Designing an antibody Fv against a VRR-NUC domain-containing protein

The site on this VRR-NUC domain-containing protein from Selenomonadaceae is crowded with lysines and arginines, interspersed with acidic and hydrophobic residues. Long charged side chains are flexible and well solvated, so an antibody that covers them must compensate for the water and freedom they lose. All structures and outcomes here are computed by a model, not measured.

Target: MTDILEKEIEKKLKARLEKSGCLVLKFVSPGNAGVPDRLIITPSGRMCFVELKRPGGKLRPLQKLWRGKLRRYQVEYFKVENEIEIEKVLEWTKKEGDAK

Starting Fv: VH: EVQLVESGAEVKKPGSSVKVSCKASGGTFSIYGLSWVRQAPGQGLEWMGGIDPNDGDMNYAQKFQGRVTITADRSTSTVYMELSGLRSEDTAVYYCARKNPYFSRLGLNLWGRGTLVTVSS VL: QSVLTQPPSASGTPGQRVTISCSGSSSKFELLSVYWYQQLPGTAPKLLIYRDNNRASGVPDRFSGSKSGTSASLAISGLRSEDEADYYCATHDDITQIWVFGGGTKLTVL

Structure prediction before any mutation:
Amino acid sequence: MTDILEKEIEKKLKARLEKSGCLVLKFVSPGNAGVPDRLIITPSGRMCFVELKRPGGKLRPLQKLWRGKLRRYQVEYFKVENEIEIEKVLEWTKKEGDAK
Amino acid sequence: EVQLVESGAEVKKPGSSVKVSCKASGGTFSIYGLSWVRQAPGQGLEWMGGIDPNDGDMNYAQKFQGRVTITADRSTSTVYMELSGLRSEDTAVYYCARKNPYFSRLGLNLWGRGTLVTVSS
Amino acid sequence: QSVLTQPPSASGTPGQRVTISCSGSSSKFELLSVYWYQQLPGTAPKLLIYRDNNRASGVPDRFSGSKSGTSASLAISGLRSEDEADYYCATHDDITQIWVFGGGTKLTVL
Repeated sequence: MTDILEKEIEKKLKARLEKSGCLVLKFVSPGNAGVPDRLIITPSGRMCFVELKRPGGKLRPLQKLWRGKLRRYQVEYFKVENEIEIEKVLEWTKKEGDAK
Repeated sequence: EVQLVESGAEVKKPGSSVKVSCKASGGTFSIYGLSWVRQAPGQGLEWMGGIDPNDGDMNYAQKFQGRVTITADRSTSTVYMELSGLRSEDTAVYYCARKNPYFSRLGLNLWGRGTLVTVSS
Repeated sequence: QSVLTQPPSASGTPGQRVTISCSGSSSKFELLSVYWYQQLPGTAPKLLIYRDNNRASGVPDRFSGSKSGTSASLAISGLRSEDEADYYCATHDDITQIWVFGGGTKLTVL
């Protein structure tokens, strides 16, 4: 069960990203414990995953494993526990192309 | 524009400790993913440890486990590295370097200028 | 413990192609991301290649990286005198966040 603080952060994230034109999808992969909570798709077709945490929350070992797997496939991963990380995801959605 | 500025050069005696700082300026998301890398004169780069890009937990190279402590103050965008039990072979330039906060695939793409720590009796 | 082995030196003349090798000590190397850094005398390292074969912004296309098995390679074509520098490979484990640097290769342009 998601606690109340995590639910409030999720609502803020979803509202902000949807206002900017993104899809914000709940992500579930049965049999794969620790997968991120949300998949974000930008209007330009870029994707990242978001792990929601209450403020001060830490990634569990299986969540760190999935972060590593996703990053190996060059998929971006964010942990969002407060408004600061929401702003970080929003800034990422606005950046065109790779930072080559 | 984010810049990394290390504290000034230091001269230390064997057996003492040194604490070097690295201040990130010009940005909001400045210190998670920051690492310390050192280079002894005429030698190669050696990763010492760094901050997890998401949790702020510390990871250390095995060689330095027990001697190095990395701490961070997010409110001042400053990271500290303390190395204890100094020996002459710890004489080196100490760099801070950071992962891009938006594009993790770039690795350590922003480097400070380094600061010299000299250990001599 | 992982060790990255590079030749201590390499040389070439202007216009030549030079390669610098980087060998991992374990089969884990295949799972790691490989990076290449250039260090000009008296300066901080500069990222050249990230994640095996991608050039960083502003890096000329005469620099290229590759990775196969337990080995990676940096190639510099059209060698120029300004390429005289130390070159380091590094690995990053995206799960543990651990970095390992190779011993470095001093490139001399004759």

Numbering runs sequentially along each chain. Antibody residues are marked VH or VL, and unmarked residues belong to the target. Initially, CDR-H2 faces K58, K64, R67, R71 and K79, CDR-H3 reaches from R71 toward W92 and D98, and VL lies against G68 and R72. Each candidate is compared with the parent sequence, the best design so far.

1. VH S30D with VH R105Y is predicted to stabilize the complex. The serine has no steady contact, whereas the aspartate forms a salt bridge with K88. The tyrosine gives up the arginine's salt bridge to D98 and rests against Q74. Both substitutions make the antibody less positive, which plausibly suits this basic surface, and both are carried forward.

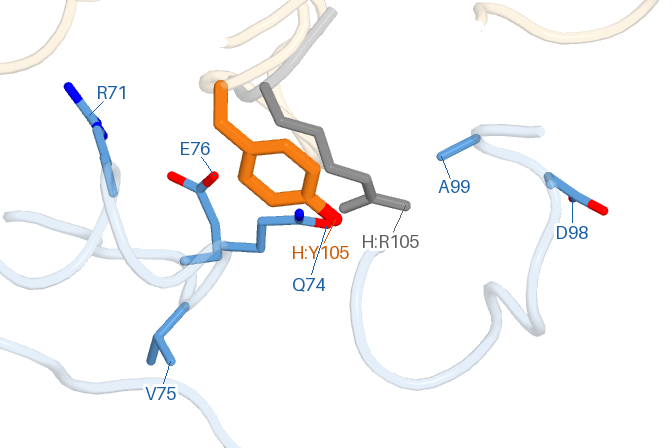
VH R105Y near Q74 and D98, with the old side chain gray, the new one orange and target residues blue. Here and below, any dashes link polar atoms that lie close in one sampled model; some don't hold up in repeat predictions, and the text doesn't count them.

2. VH D57N with VL D94A is far less likely to bind, by the model. In the parent sequence, VH D57 pairs with K58, while VL D94 contacts R67, G68 and R71. The candidate cannot be placed reliably on the target, so lost charge attraction is only a possible explanation. Neither substitution is kept.

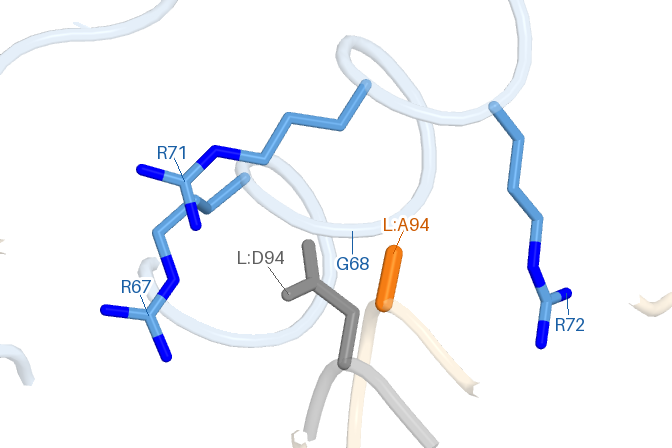
VL D94A beside R67, G68, R71 and R72.

3. VH N54D with VH S104A makes binding more likely, by the model. The asparagine's hydrogen bonds to R67 and R71 become salt bridges, and the backbone hydrogen bond to K79 survives. The alanine still touches R71 but loses the serine's hydrogen bonds to R71 and E76. Adding charge with little change of shape probably outweighs that loss. This becomes the parent sequence.

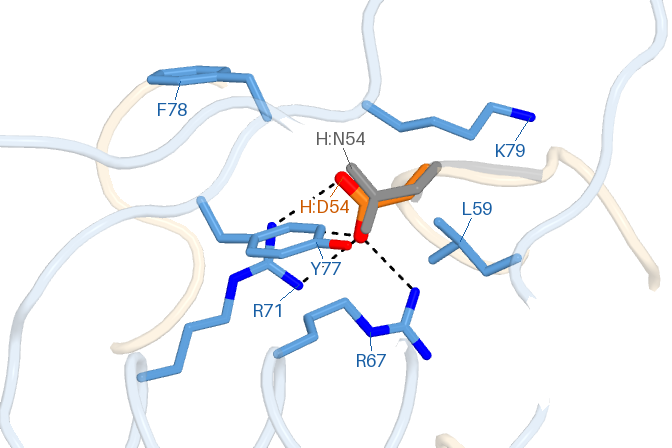
VH N54D with R67, R71 and K79.

4. Combining VH Y105F and VL H92G is predicted to destabilize the complex. Phenylalanine still lies against Q74 and E76, but lacks the tyrosine's current hydrogen bond to D98 and contact with R71. The missing hydroxyl may matter. VL position 92 has no steady target contact either way, though glycine could loosen its loop. The parent sequence stands.

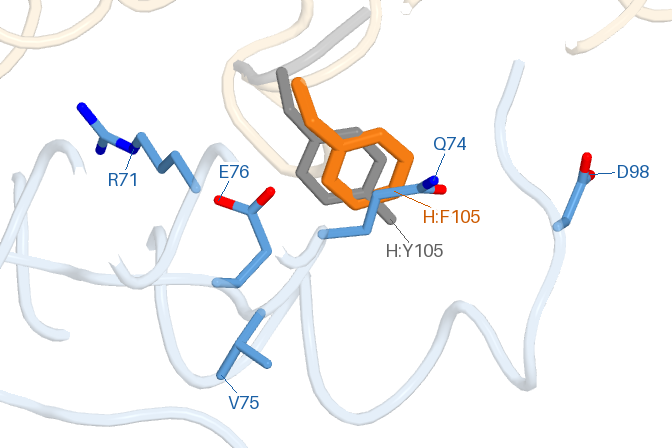
VH Y105F among R71, Q74, E76 and D98.

5. With VH D55N and VL N54S, the model finds binding less likely. The new VH asparagine preserves the contacts with K58 and L59 but loses the salt bridges to K64 and K79. VL S54 gains a hydrogen bond to Q74, previously only grazed, which apparently cannot repay the lost charge. The pair is dropped.

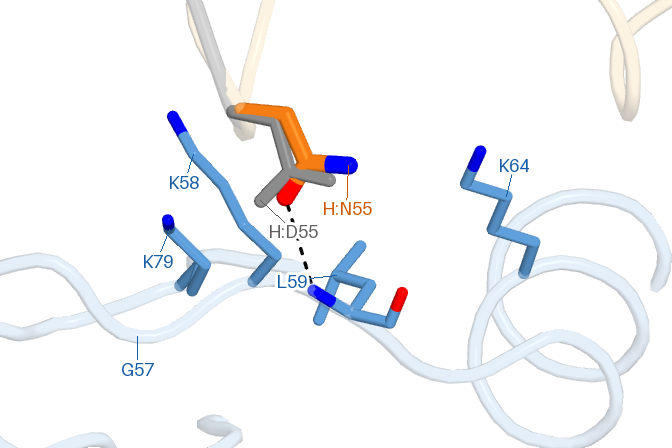
VH D55N with K58, L59, K64 and K79.

6. VL R51Y with VL N54Q leaves predicted stability about the same. The tyrosine lies along R71 and R72 and hydrogen-bonds to the backbone of R71, where the arginine uses that of R72. VL position 54 stays at the fringe of Q74. This looks like an even exchange, and the parent sequence is retained.

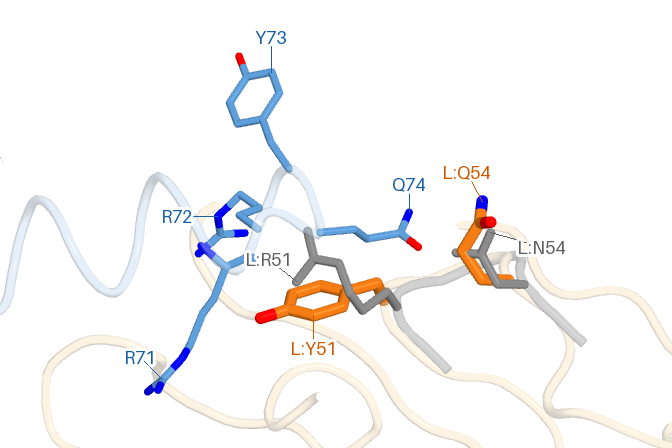
VL R51Y and VL N54Q near R71, R72 and Q74.

7. Together, VH D55N and VH D57R are predicted to destabilize the complex severely. Both aspartates engage K58, and VH D55 also holds L59, K64 and K79; neither replacement keeps a steady contact. The penalty exceeds that of candidate 5, which shares VH D55N, suggesting that the nearby lysines repel the arginine. Both substitutions are discarded.

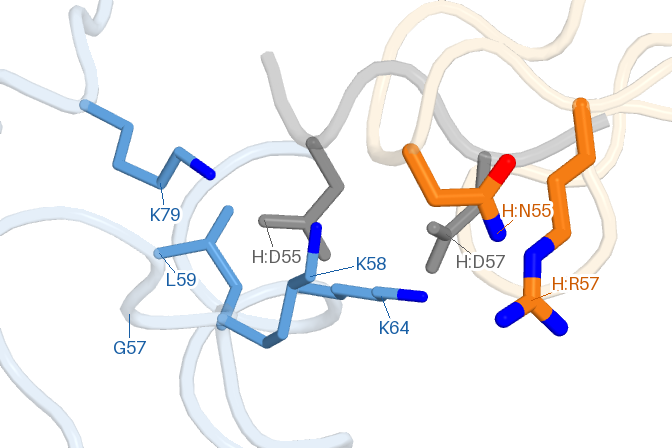
VH D55N and VH D57R near K58, K64 and K79.

8. The candidate carrying VH D52F and VH P101T is much less likely to bind, by the model, and is set aside. VH D52 pairs with R67 in the parent sequence, while VH P101 only brushes F78 and K88. No dependable structure emerges, so lost charge, added bulk and altered loop shape all remain possible causes.

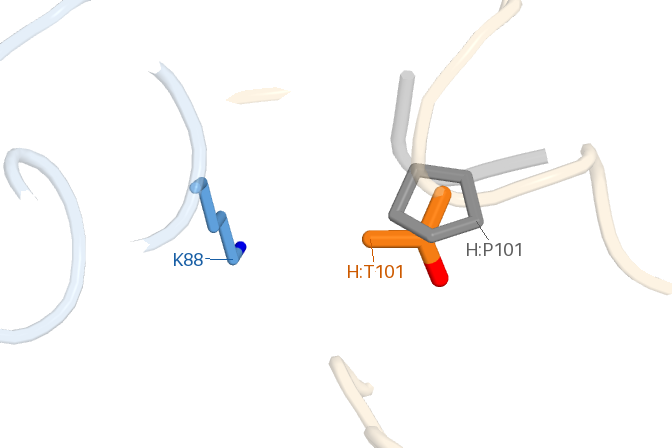
VH P101T beside K88.

9. For VH D54T with VH Y105L, the prediction is a strongly destabilized complex. Threonine keeps the backbone bond to K79, but offers only a hydrogen bond to R67 in place of salt bridges to R67 and R71. Leucine preserves the tyrosine's packing without its bond to D98. Packing seems unable to replace these polar interactions, and the parent sequence stays.

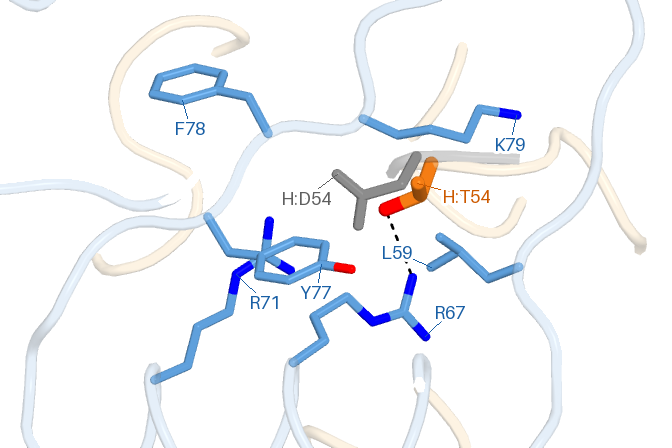
VH D54T with L59, R67, R71 and K79.

10. Combining VH P53D and VH A104H is predicted to stabilize the complex. Where the proline hardly reaches the target, aspartate forms a salt bridge with R71. Where alanine merely touches R71, histidine packs against and hydrogen-bonds to both R71 and E76. Either substitution could help by satisfying these charged groups more fully, and both enter the parent sequence.

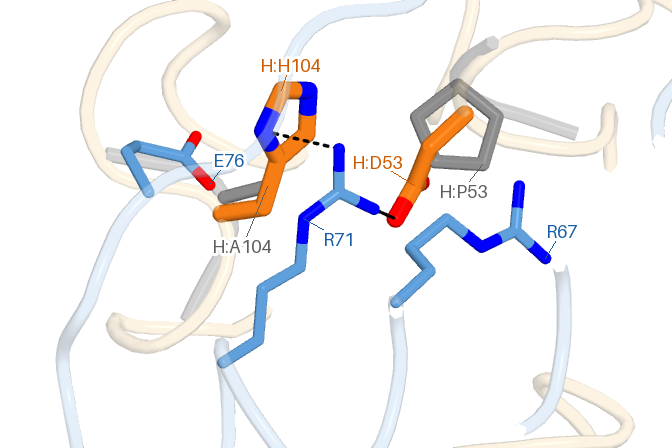
VH A104H and VH P53D with R67, R71 and E76.

11. VH L106F with VL Y50D makes binding far less likely, by the model. The leucine only skims K100, whereas phenylalanine presses on R71 and E76. VL D50 loses the tyrosine's hydrogen bond to D98 and may repel that carboxylate. The antibody shifts, and VH D55 loses its hydrogen bonds to K58 and L59, so the disruption appears to spread. Neither substitution is kept.

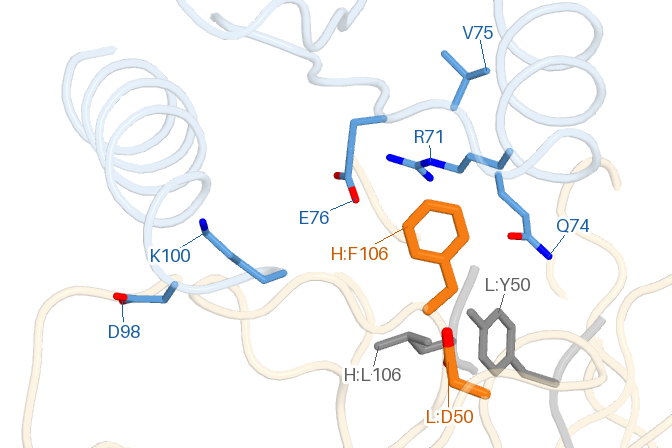
VH L106F and VL Y50D near R71, E76, D98 and K100.

12. VH D53Q with VH Y105T is predicted to destabilize the complex greatly. Glutamine loses the salt bridge to R71, and threonine retains the tyrosine's contact with R71 but not Q74. VL D94 also loses its pairing with R72. This is consistent with a useful charge at VH position 53, though it does not isolate it. The parent sequence stands.

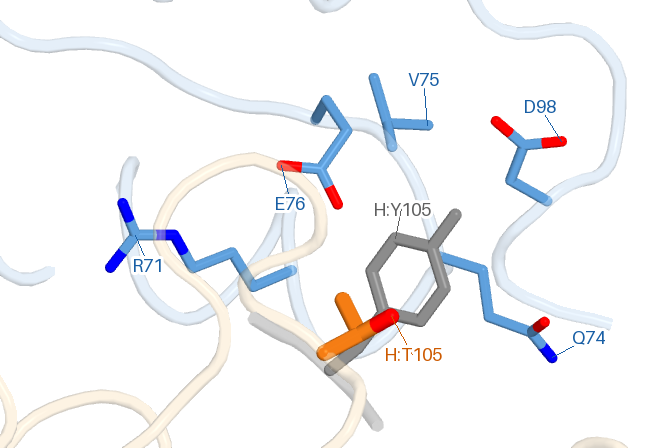
VH Y105T near R71, Q74 and E76.

13. With VH N100T and VL D94T, the model finds binding much less likely. VL T94 hydrogen-bonds to the backbone of G68 and touches R71, but forfeits the aspartate's salt bridge to R72, a plausible source of the penalty. VH position 100 loses only a glancing contact with K100, though it could influence loop shape. The pair is dropped.

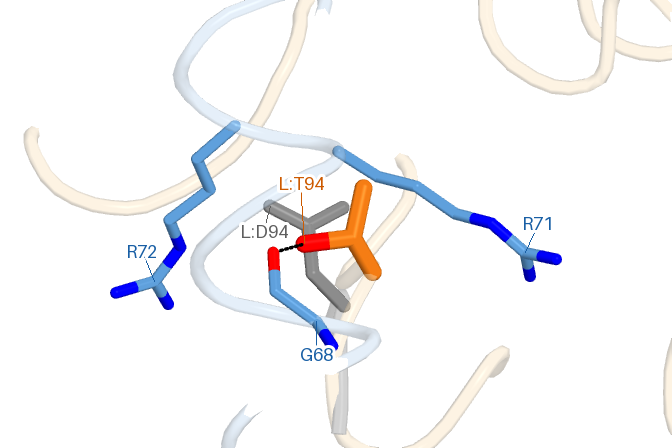
VL D94T with G68, R71 and R72.

14. For VH N100F with VH Y105G, the prediction is a destabilized complex. Phenylalanine finds no steady partner where asparagine grazes K100, and glycine removes the tyrosine's packing against R71 and Q74. New contacts elsewhere, including VH Y102 against F78, may cushion the loss. The parent sequence is unchanged.

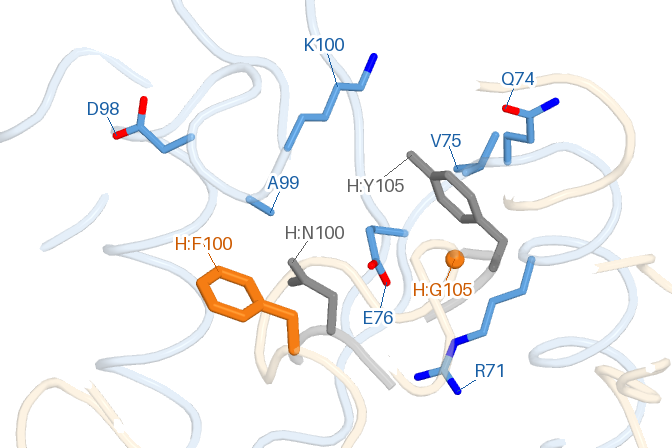
VH Y105G and VH N100F near R71, Q74 and K100.

15. VH F103Y with VL L31E is about as likely to bind as the parent sequence, by the model. The ring stays on K95, trading G97 and D98 for A99. The glutamate scarcely reaches R72 and loses the leucine's backbone hydrogen bond to it, suggesting that added negative charge needs suitable geometry to help. Neither substitution is adopted.

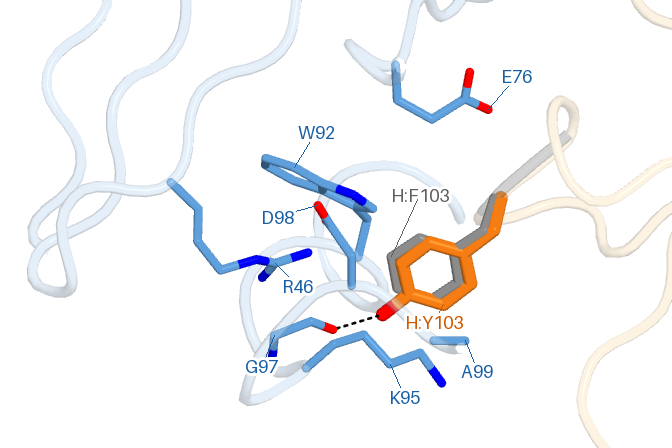
VH F103Y near K95, G97, D98 and A99.

16. Together, VH D54W and VL R51Y are predicted to destabilize the complex sharply. Tryptophan spreads over F78, K79, E85 and K88 but sacrifices the salt bridges to R67 and R71. The tyrosine lies against R71 and R72 without the arginine's bond to the R72 backbone. Since VL R51Y is tolerated in candidate 6, the tryptophan is the likelier cause. The pair is discarded.

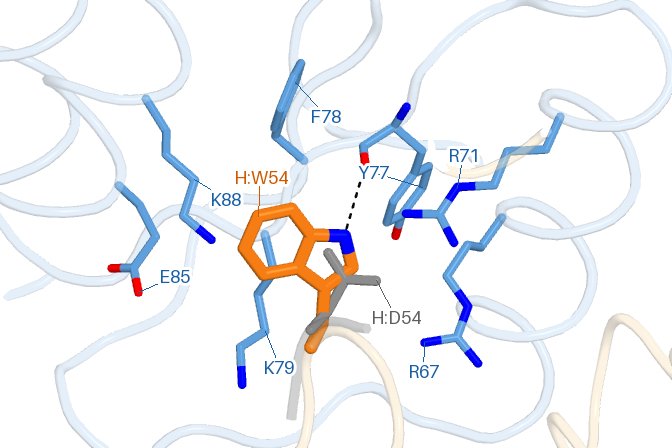
VH D54W among R67, R71, F78, K79, E85 and K88.

The best design overall is candidate 10, carrying VH S30D, VH P53D, VH N54D, VH S104H and VH R105Y, with VL unchanged. By the model, it is far more likely to bind than the starting Fv, and its interface is predicted with confidence.

Final Fv: VH: EVQLVESGAEVKKPGSSVKVSCKASGGTFDIYGLSWVRQAPGQGLEWMGGIDDDDGDMNYAQKFQGRVTITADRSTSTVYMELSGLRSEDTAVYYCARKNPYFHYLGLNLWGRGTLVTVSS VL: QSVLTQPPSASGTPGQRVTISCSGSSSKFELLSVYWYQQLPGTAPKLLIYRDNNRASGVPDRFSGSKSGTSASLAISGLRSEDEADYYCATHDDITQIWVFGGGTKLTVL

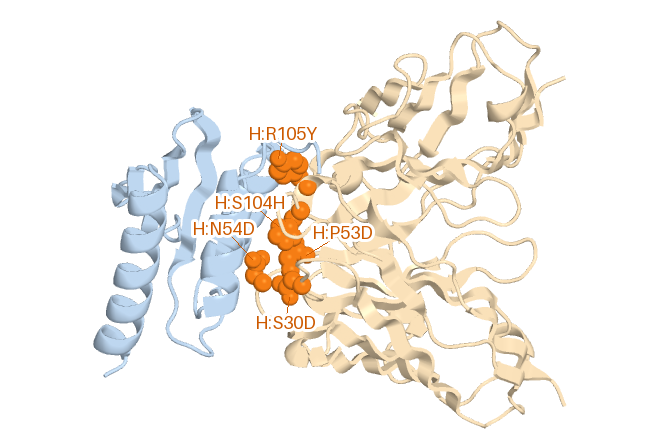
The final complex, with the target pale blue, the antibody pale orange and side chains that differ from the start as orange spheres.

Above all, the predictions favor short acidic side chains placed directly against the target's lysines and arginines. In CDR-H2, VH D52, VH D53 and VH D54 gather around R67 and R71, while VH D55 pairs with K79 and VH D57 with K58. VH D30 and VL D94 extend the pattern to K88 and R72. Because the substitutions come in pairs, this pattern is firmer than the credit due to any one residue.

In CDR-H3, the favored design uses rings: VH H104 hydrogen-bonds to R71 and E76, VH Y105 covers R71 and Q74, and VH Y102, never varied, rests on K88, E91, W92 and K95. Tyrosine appears tolerable at VH position 103 and VL position 51.

The predictions argue against replacing the CDR-H2 aspartates or VL D94 with neutral, bulky or basic residues, even where new packing results. They also disfavor the candidates that trim VH Y105 or combine a ring at VH position 106 with an acid at VL position 50.